# Design review: a minibinder for a HicB-like antitoxin

The target is the HicB-like antitoxin of toxin-antitoxin system domain-containing protein.

Target sequence: MYRFLIVIEKAETNYAAYSPDLPGCVATGKTREEAEEQMHEAIAFHIEGMKEDGLPIPQACSSASWVLV

Starting binder sequence: SRKKEIVEQHFREYMRLLRKPLEDLLRRYGADELLRLAEELARDMDRMSHEEKVRALKRMAELARELVEKAGPGNTIANQFYMMVSALYDIMRQ

However plausible they seem, the structures and binding effects described here are computed, not measured.

## Helix 1 and the binder's C-terminal end

The first variant changes Glu13 to Trp in binder helix 1, where the glutamate rests against target Pro23. The change is predicted to destabilize the complex. No reliable binding geometry emerges, so it is only an inference that the indole is too bulky beside this target loop.

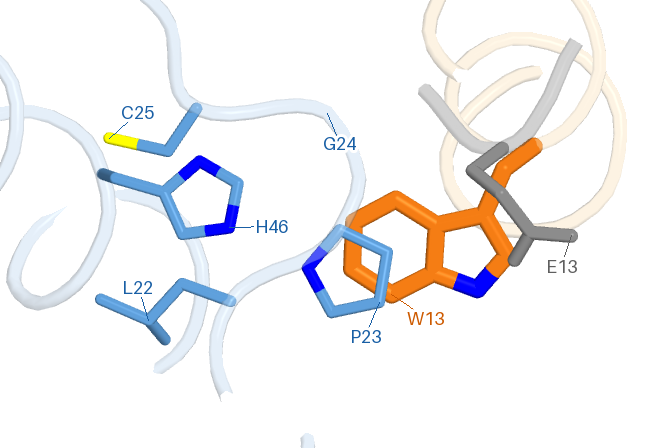
Glu13 to Trp, overlaid on the parent's pose near target Pro23 and Gly24, with the old side chain gray, the new one orange and target residues blue. Each close-up shows one of several predicted models, with close polar atoms joined by dashes; the text goes by what most predictions agree on, which may be fewer bonds.

In binder helix 4, Ala87 lies against the target strand residues Val26 and Ala27. Changing Ala87 to Ile is disfavored by the calculation. The binder's placement becomes uncertain, perhaps because a branched side chain cannot fit where a methyl group sat.

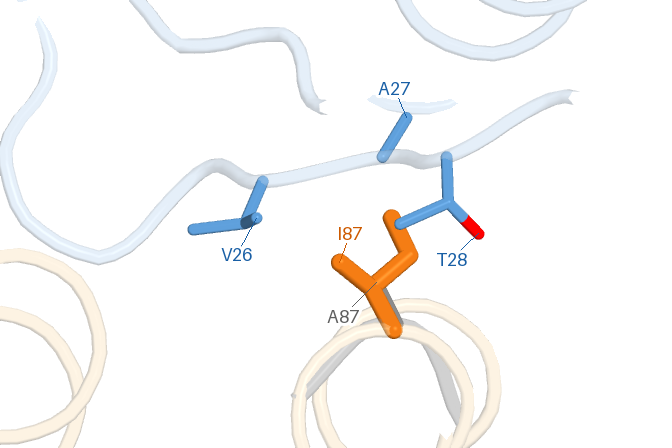
Ala87 to Ile, overlaid on the parent's pose beside target Val26, Ala27 and Thr28.

Gln94 to Lys alters the binder's terminal residue, which hydrogen bonds to target Asn14 and the backbone of Glu12 and Thr13. This is predicted to be damaging, and it yields no dependable model. An amide can both donate and accept hydrogen bonds, which may suit this loop better than lysine, a donor only.

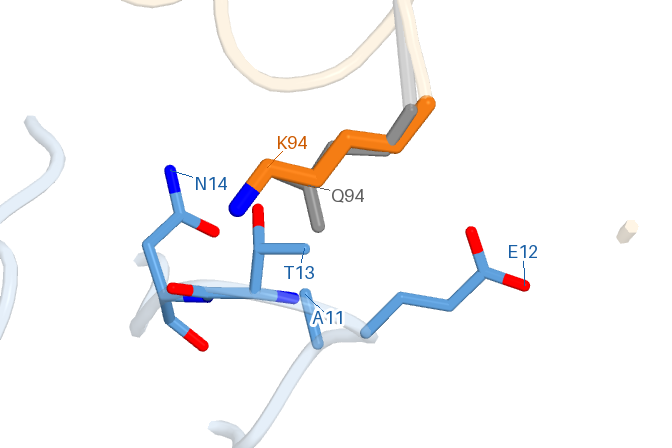
Gln94 to Lys, overlaid on the parent's pose at the target loop from Ala11 to Asn14.

Glu13 to Gln removes the charge but keeps the shape of the binder side chain touching target Pro23. The calculation disfavors it. With the complex poorly defined, contacts offer no explanation, and the starting design remains the parent sequence.

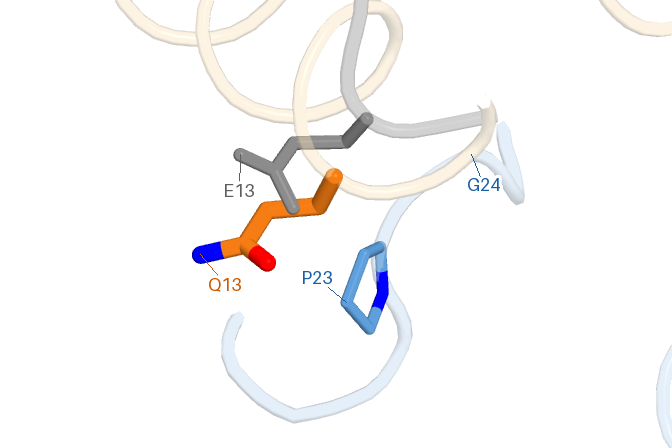
Glu13 to Gln beside target Pro23 and Gly24.

## Helix 4 and the target's Gly24 loop

Ile77 to Arg puts a long, positive side chain on binder helix 4, where isoleucine touches only Gly49 of a target helix. The change is predicted to stabilize the complex greatly and is carried forward. Arg77 still lies against Gly49, now hydrogen bonds to its backbone, and forms a salt bridge with target Asp53. Pairing with that acidic surface probably explains the gain, although contacts also shift elsewhere: binder Lys3 reaches target Glu9 and Ala11, while binder Gln80 loses its hydrogen bond to target His46.

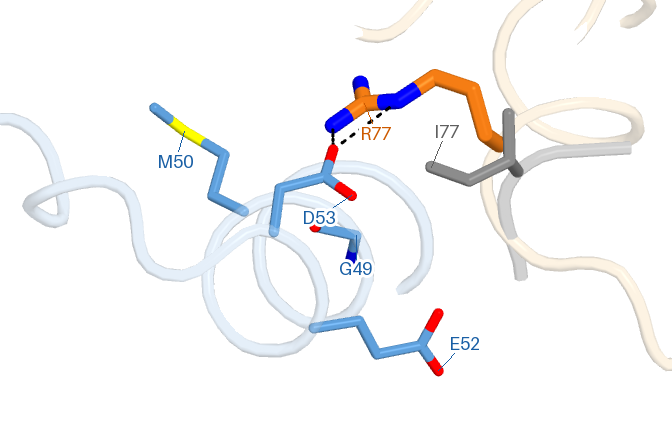
Ile77 to Arg with target Gly49, Met50, Glu52 and Asp53.

In the new parent sequence, binder Asp90 sits against target Thr28 and hydrogen bonds to both Thr28 and Asn14. Asp90 to Asn is predicted to be very damaging. The asparagine retains only the bond to Thr28, and binder Lys3 parts from target Glu9. The site seems to need a carboxylate, whose oxygens can both accept hydrogen bonds.

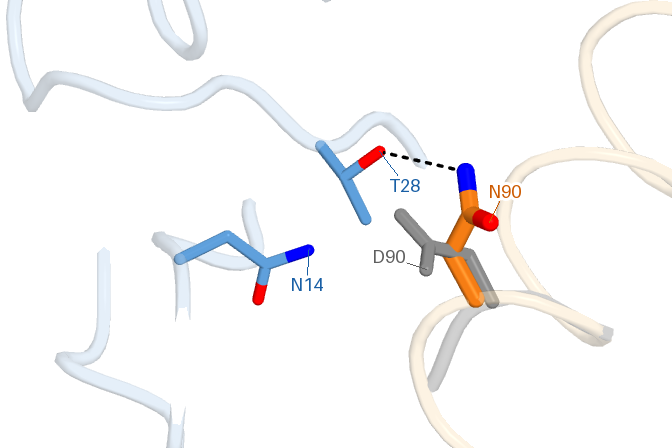
Asp90 to Asn with target Asn14 and Thr28.

Tyr14 to Ser removes a ring from binder helix 1 that covers target Gly24. The variant is disfavored by the calculation. Serine only grazes target Pro23 and Gly24, and binder His10 loses hydrogen bonds to the target backbone at Ser19 and Leu22. A large side chain is probably needed to reach this loop.

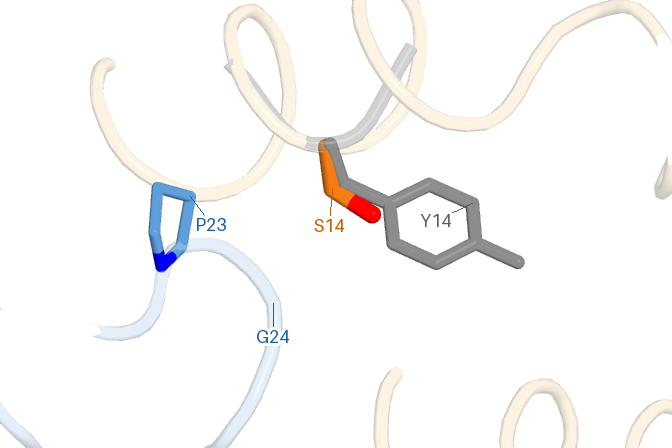
Tyr14 to Ser next to target Pro23 and Gly24.

Binder Met84 meets the same Gly24 from helix 4. Changing Met84 to His is predicted to destabilize the complex severely. Histidine keeps the contact and even adds a hydrogen bond to the glycine's backbone, but binder His10 again loses its bonds to target Ser19 and Leu22. A rigid, polar ring may disturb packing that flexible methionine accommodates.

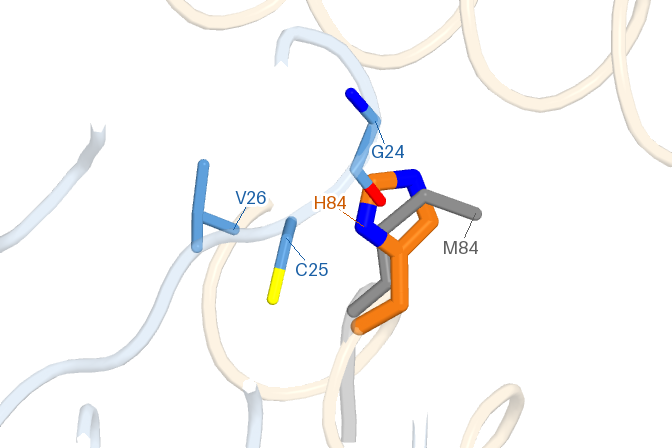
Met84 to His near target Gly24, Cys25 and Val26.

Gln80 to Met replaces a binder residue that hydrogen bonds to the backbone of target Gly24 and leans on Phe45 and His46. The calculation strongly disfavors the change and cannot place the binder reliably. Methionine is similar in length but has no amide, suggesting that the polar link matters.

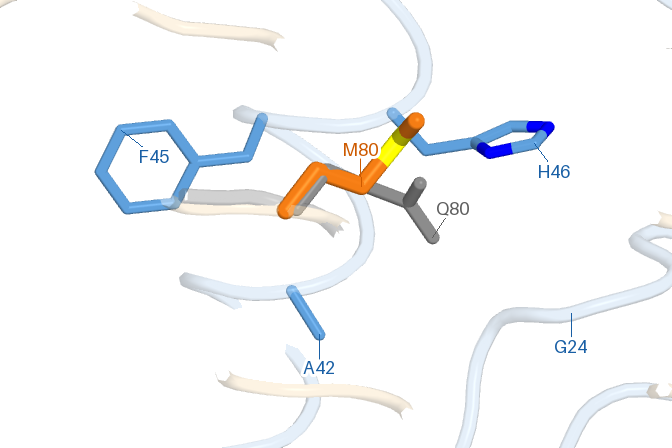
Gln80 to Met among target Gly24, Ala42, Phe45 and His46.

Gln80 to His puts a ring in place of that same glutamine, between target Gly24, Phe45 and His46. It is predicted to be tolerated, with no clear gain, so the parent sequence keeps glutamine. Histidine preserves the backbone hydrogen bond and the packing, and also touches target Ala42. Set beside methionine, it suggests that hydrogen bonding counts for more here than exact shape.

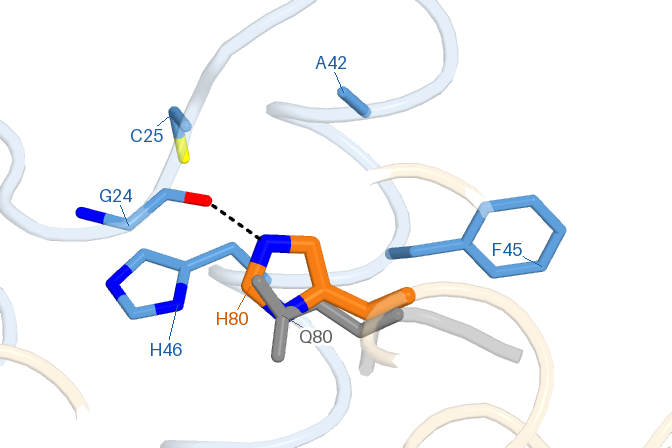
Gln80 to His among target Gly24, Ala42, Phe45 and His46.

Arg77 to Pro changes the binder residue that engages target Asp53 and the Gly49 backbone. A large destabilization is predicted, with no trustworthy arrangement of the two chains. Proline cannot form the salt bridge and, lacking a backbone NH, may also distort helix 4.

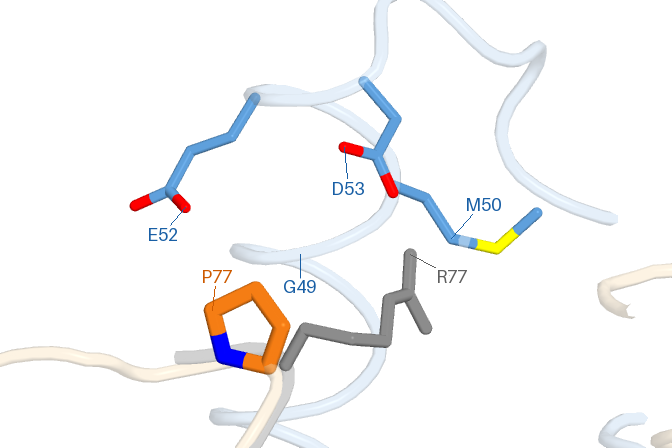
Arg77 to Pro, overlaid on the parent's pose near target Gly49 and Asp53.

Ala87 to Leu enlarges the binder side chain facing target Val26 and Ala27, this time with the branch farther from the backbone. The change is predicted to be highly damaging. The binding geometry is again unresolved, and the results with leucine and isoleucine together imply too little room between binder helix and target strand.

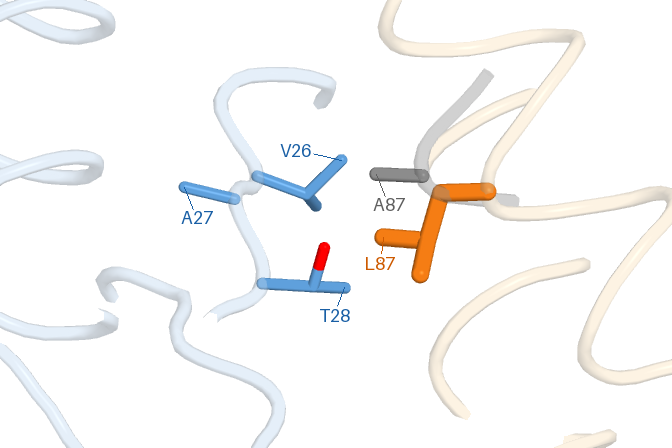
Ala87 to Leu facing target Val26, Ala27 and Thr28.

## The Phe45 helix and the contacts of binder helix 1

Thr76 to Ala trims a binder helix 4 residue that touches target Phe45, Glu48 and Gly49 and hydrogen bonds to Glu52. This variant is strongly favored by the calculation and becomes the parent sequence. Alanine keeps only the Phe45 and Glu48 contacts, while binder Leu18 now reaches target Met50. The local contacts do not explain the gain; possibly removing threonine's branch lets the helices settle together more comfortably.

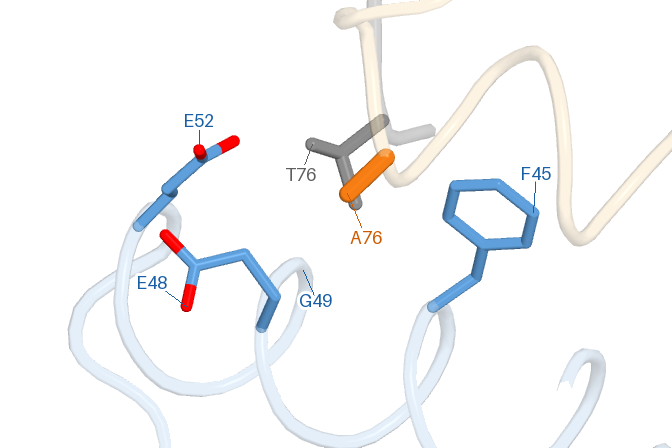
Thr76 to Ala against target Phe45, Glu48, Gly49 and Glu52.

Ala76 to Gly then removes the binder methyl group that meets target Phe45 and Glu48. The predicted effect is about neutral, and alanine stays. Glycine gives up that packing, but its backbone hydrogen bonds to target Glu52, which may compensate.

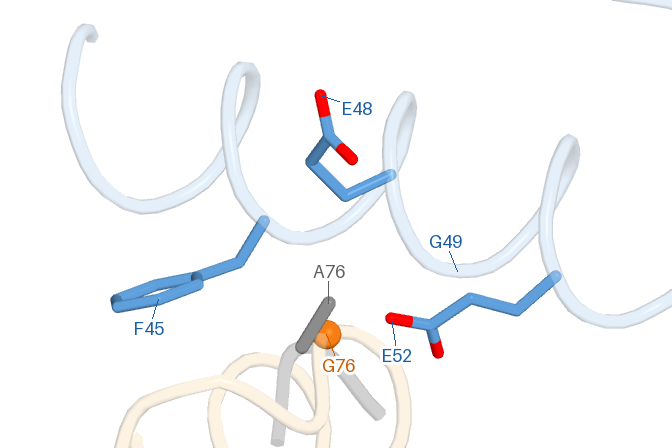
Ala76 to Gly with target Phe45, Glu48, Gly49 and Glu52.

Near the start of binder helix 1, Lys3 forms a salt bridge with target Glu9, touches Ala11 and hydrogen bonds to the backbone of Lys10. Lys3 to Leu is predicted to be advantageous and joins the parent sequence. Leucine trades the polar links for a place among target Ala11, Ala16 and Tyr18, and binder Leu88 regains contact with target Val26. Covering this nonpolar patch is probably worth more than a salt bridge that must compete with water.

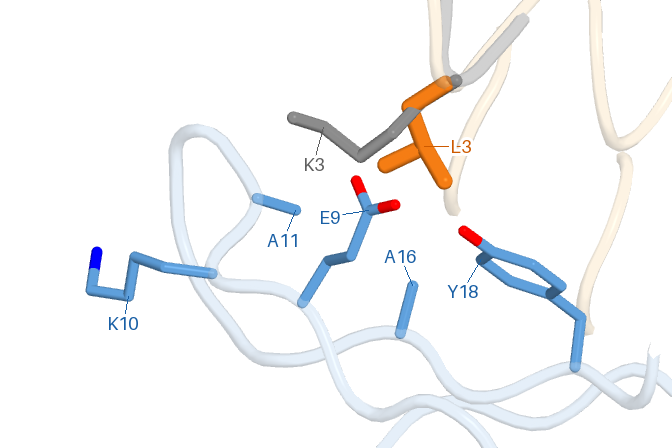
Lys3 to Leu with target Glu9, Lys10, Ala11, Ala16 and Tyr18.

Glu13 to Gln is now made in this parent sequence, where the binder glutamate still rests on target Pro23. Here it is predicted to be tolerated, though it is not adopted. Glutamine makes the same contact, so the charge appears dispensable. The earlier penalty may reflect a starting interface that was more easily upset.

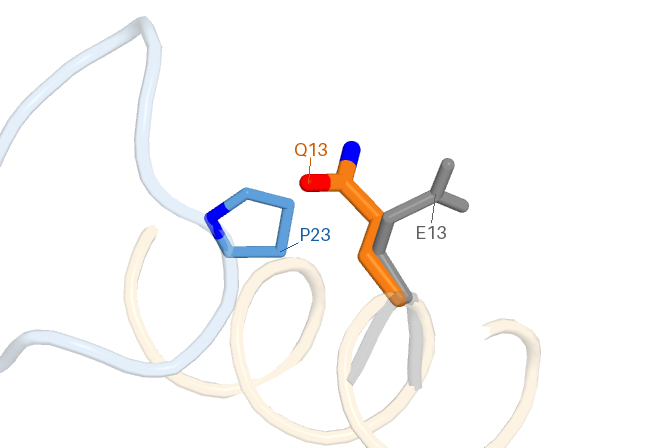
Glu13 to Gln against target Pro23.

Ala76 to Lys lengthens the binder side chain next to target Phe45 and Glu48 and gives it a positive charge. The calculation neither favors nor disfavors it, and the parent sequence stands. Lysine keeps both contacts and reaches target Glu52 without forming a salt bridge, while binder Leu18 leaves target Met50. The gain and loss may cancel.

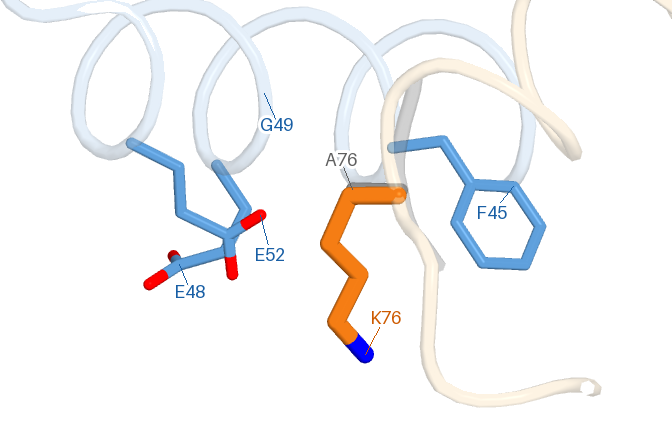
Ala76 to Lys near target Phe45, Glu48, Gly49 and Glu52.

Ala76 to Ser adds a hydroxyl to the binder's contact with target Phe45 and Glu48. Predicted stability is essentially unchanged, so alanine is retained. Serine touches the same residues. Since glycine, lysine and serine all do about as well as alanine, threonine's drawback is more likely its branching next to the backbone than its size or polarity.

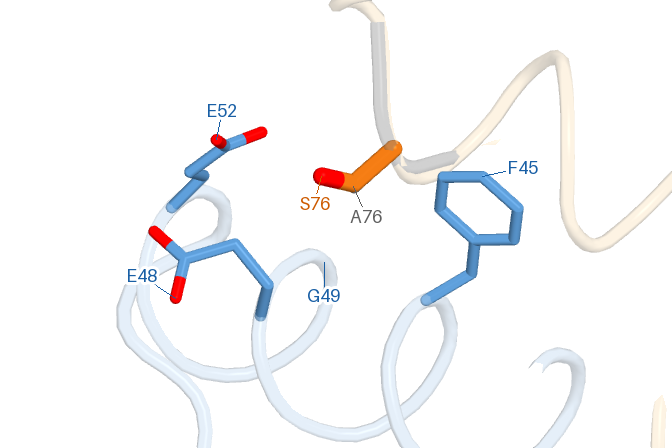
Ala76 to Ser beside target Phe45, Glu48, Gly49 and Glu52.

## The interface as a whole

The best design combines Ile77 to Arg, Thr76 to Ala and Lys3 to Leu, and the calculation favors it over the start by a wide margin.

Final binder sequence: SRLKEIVEQHFREYMRLLRKPLEDLLRRYGADELLRLAEELARDMDRMSHEEKVRALKRMAELARELVEKAGPGNARANQFYMMVSALYDIMRQ

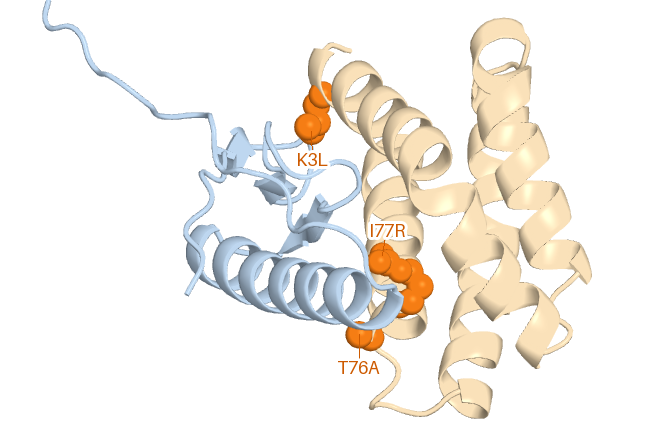
The whole final complex, with the target pale blue, the binder pale orange and the side chains that differ from the start as orange spheres.

The predictions favor a binder that lays helix 4 across both the target's Phe45 helix and its Val26 to Thr28 strand. Against the helix, they prefer arginine at binder position 77, within reach of target Asp53, and a residue unbranched near the backbone at 76, where alanine suffices. Along the strand and neighboring loop, they favor the binder's small Ala87, the carboxylate of Asp90 and the amide of Gln94. Binder Met83 and Ile91 add nonpolar packing in the model, although no variant tests them.

Around target Gly24, the preferred binder residues are a hydrogen-bonding glutamine or histidine at 80, a flexible methionine at 84 and a large tyrosine at 14. Binder position 3 does better with leucine, covering target Ala11, Ala16 and Tyr18, than with lysine.

The calculations argue against bulky residues at binder position 87, tryptophan at 13, serine at 14, threonine at 76, proline at 77 and histidine at 84. They also disfavor disturbing the binder's polar contacts with methionine at 80, asparagine at 90 or lysine at 94.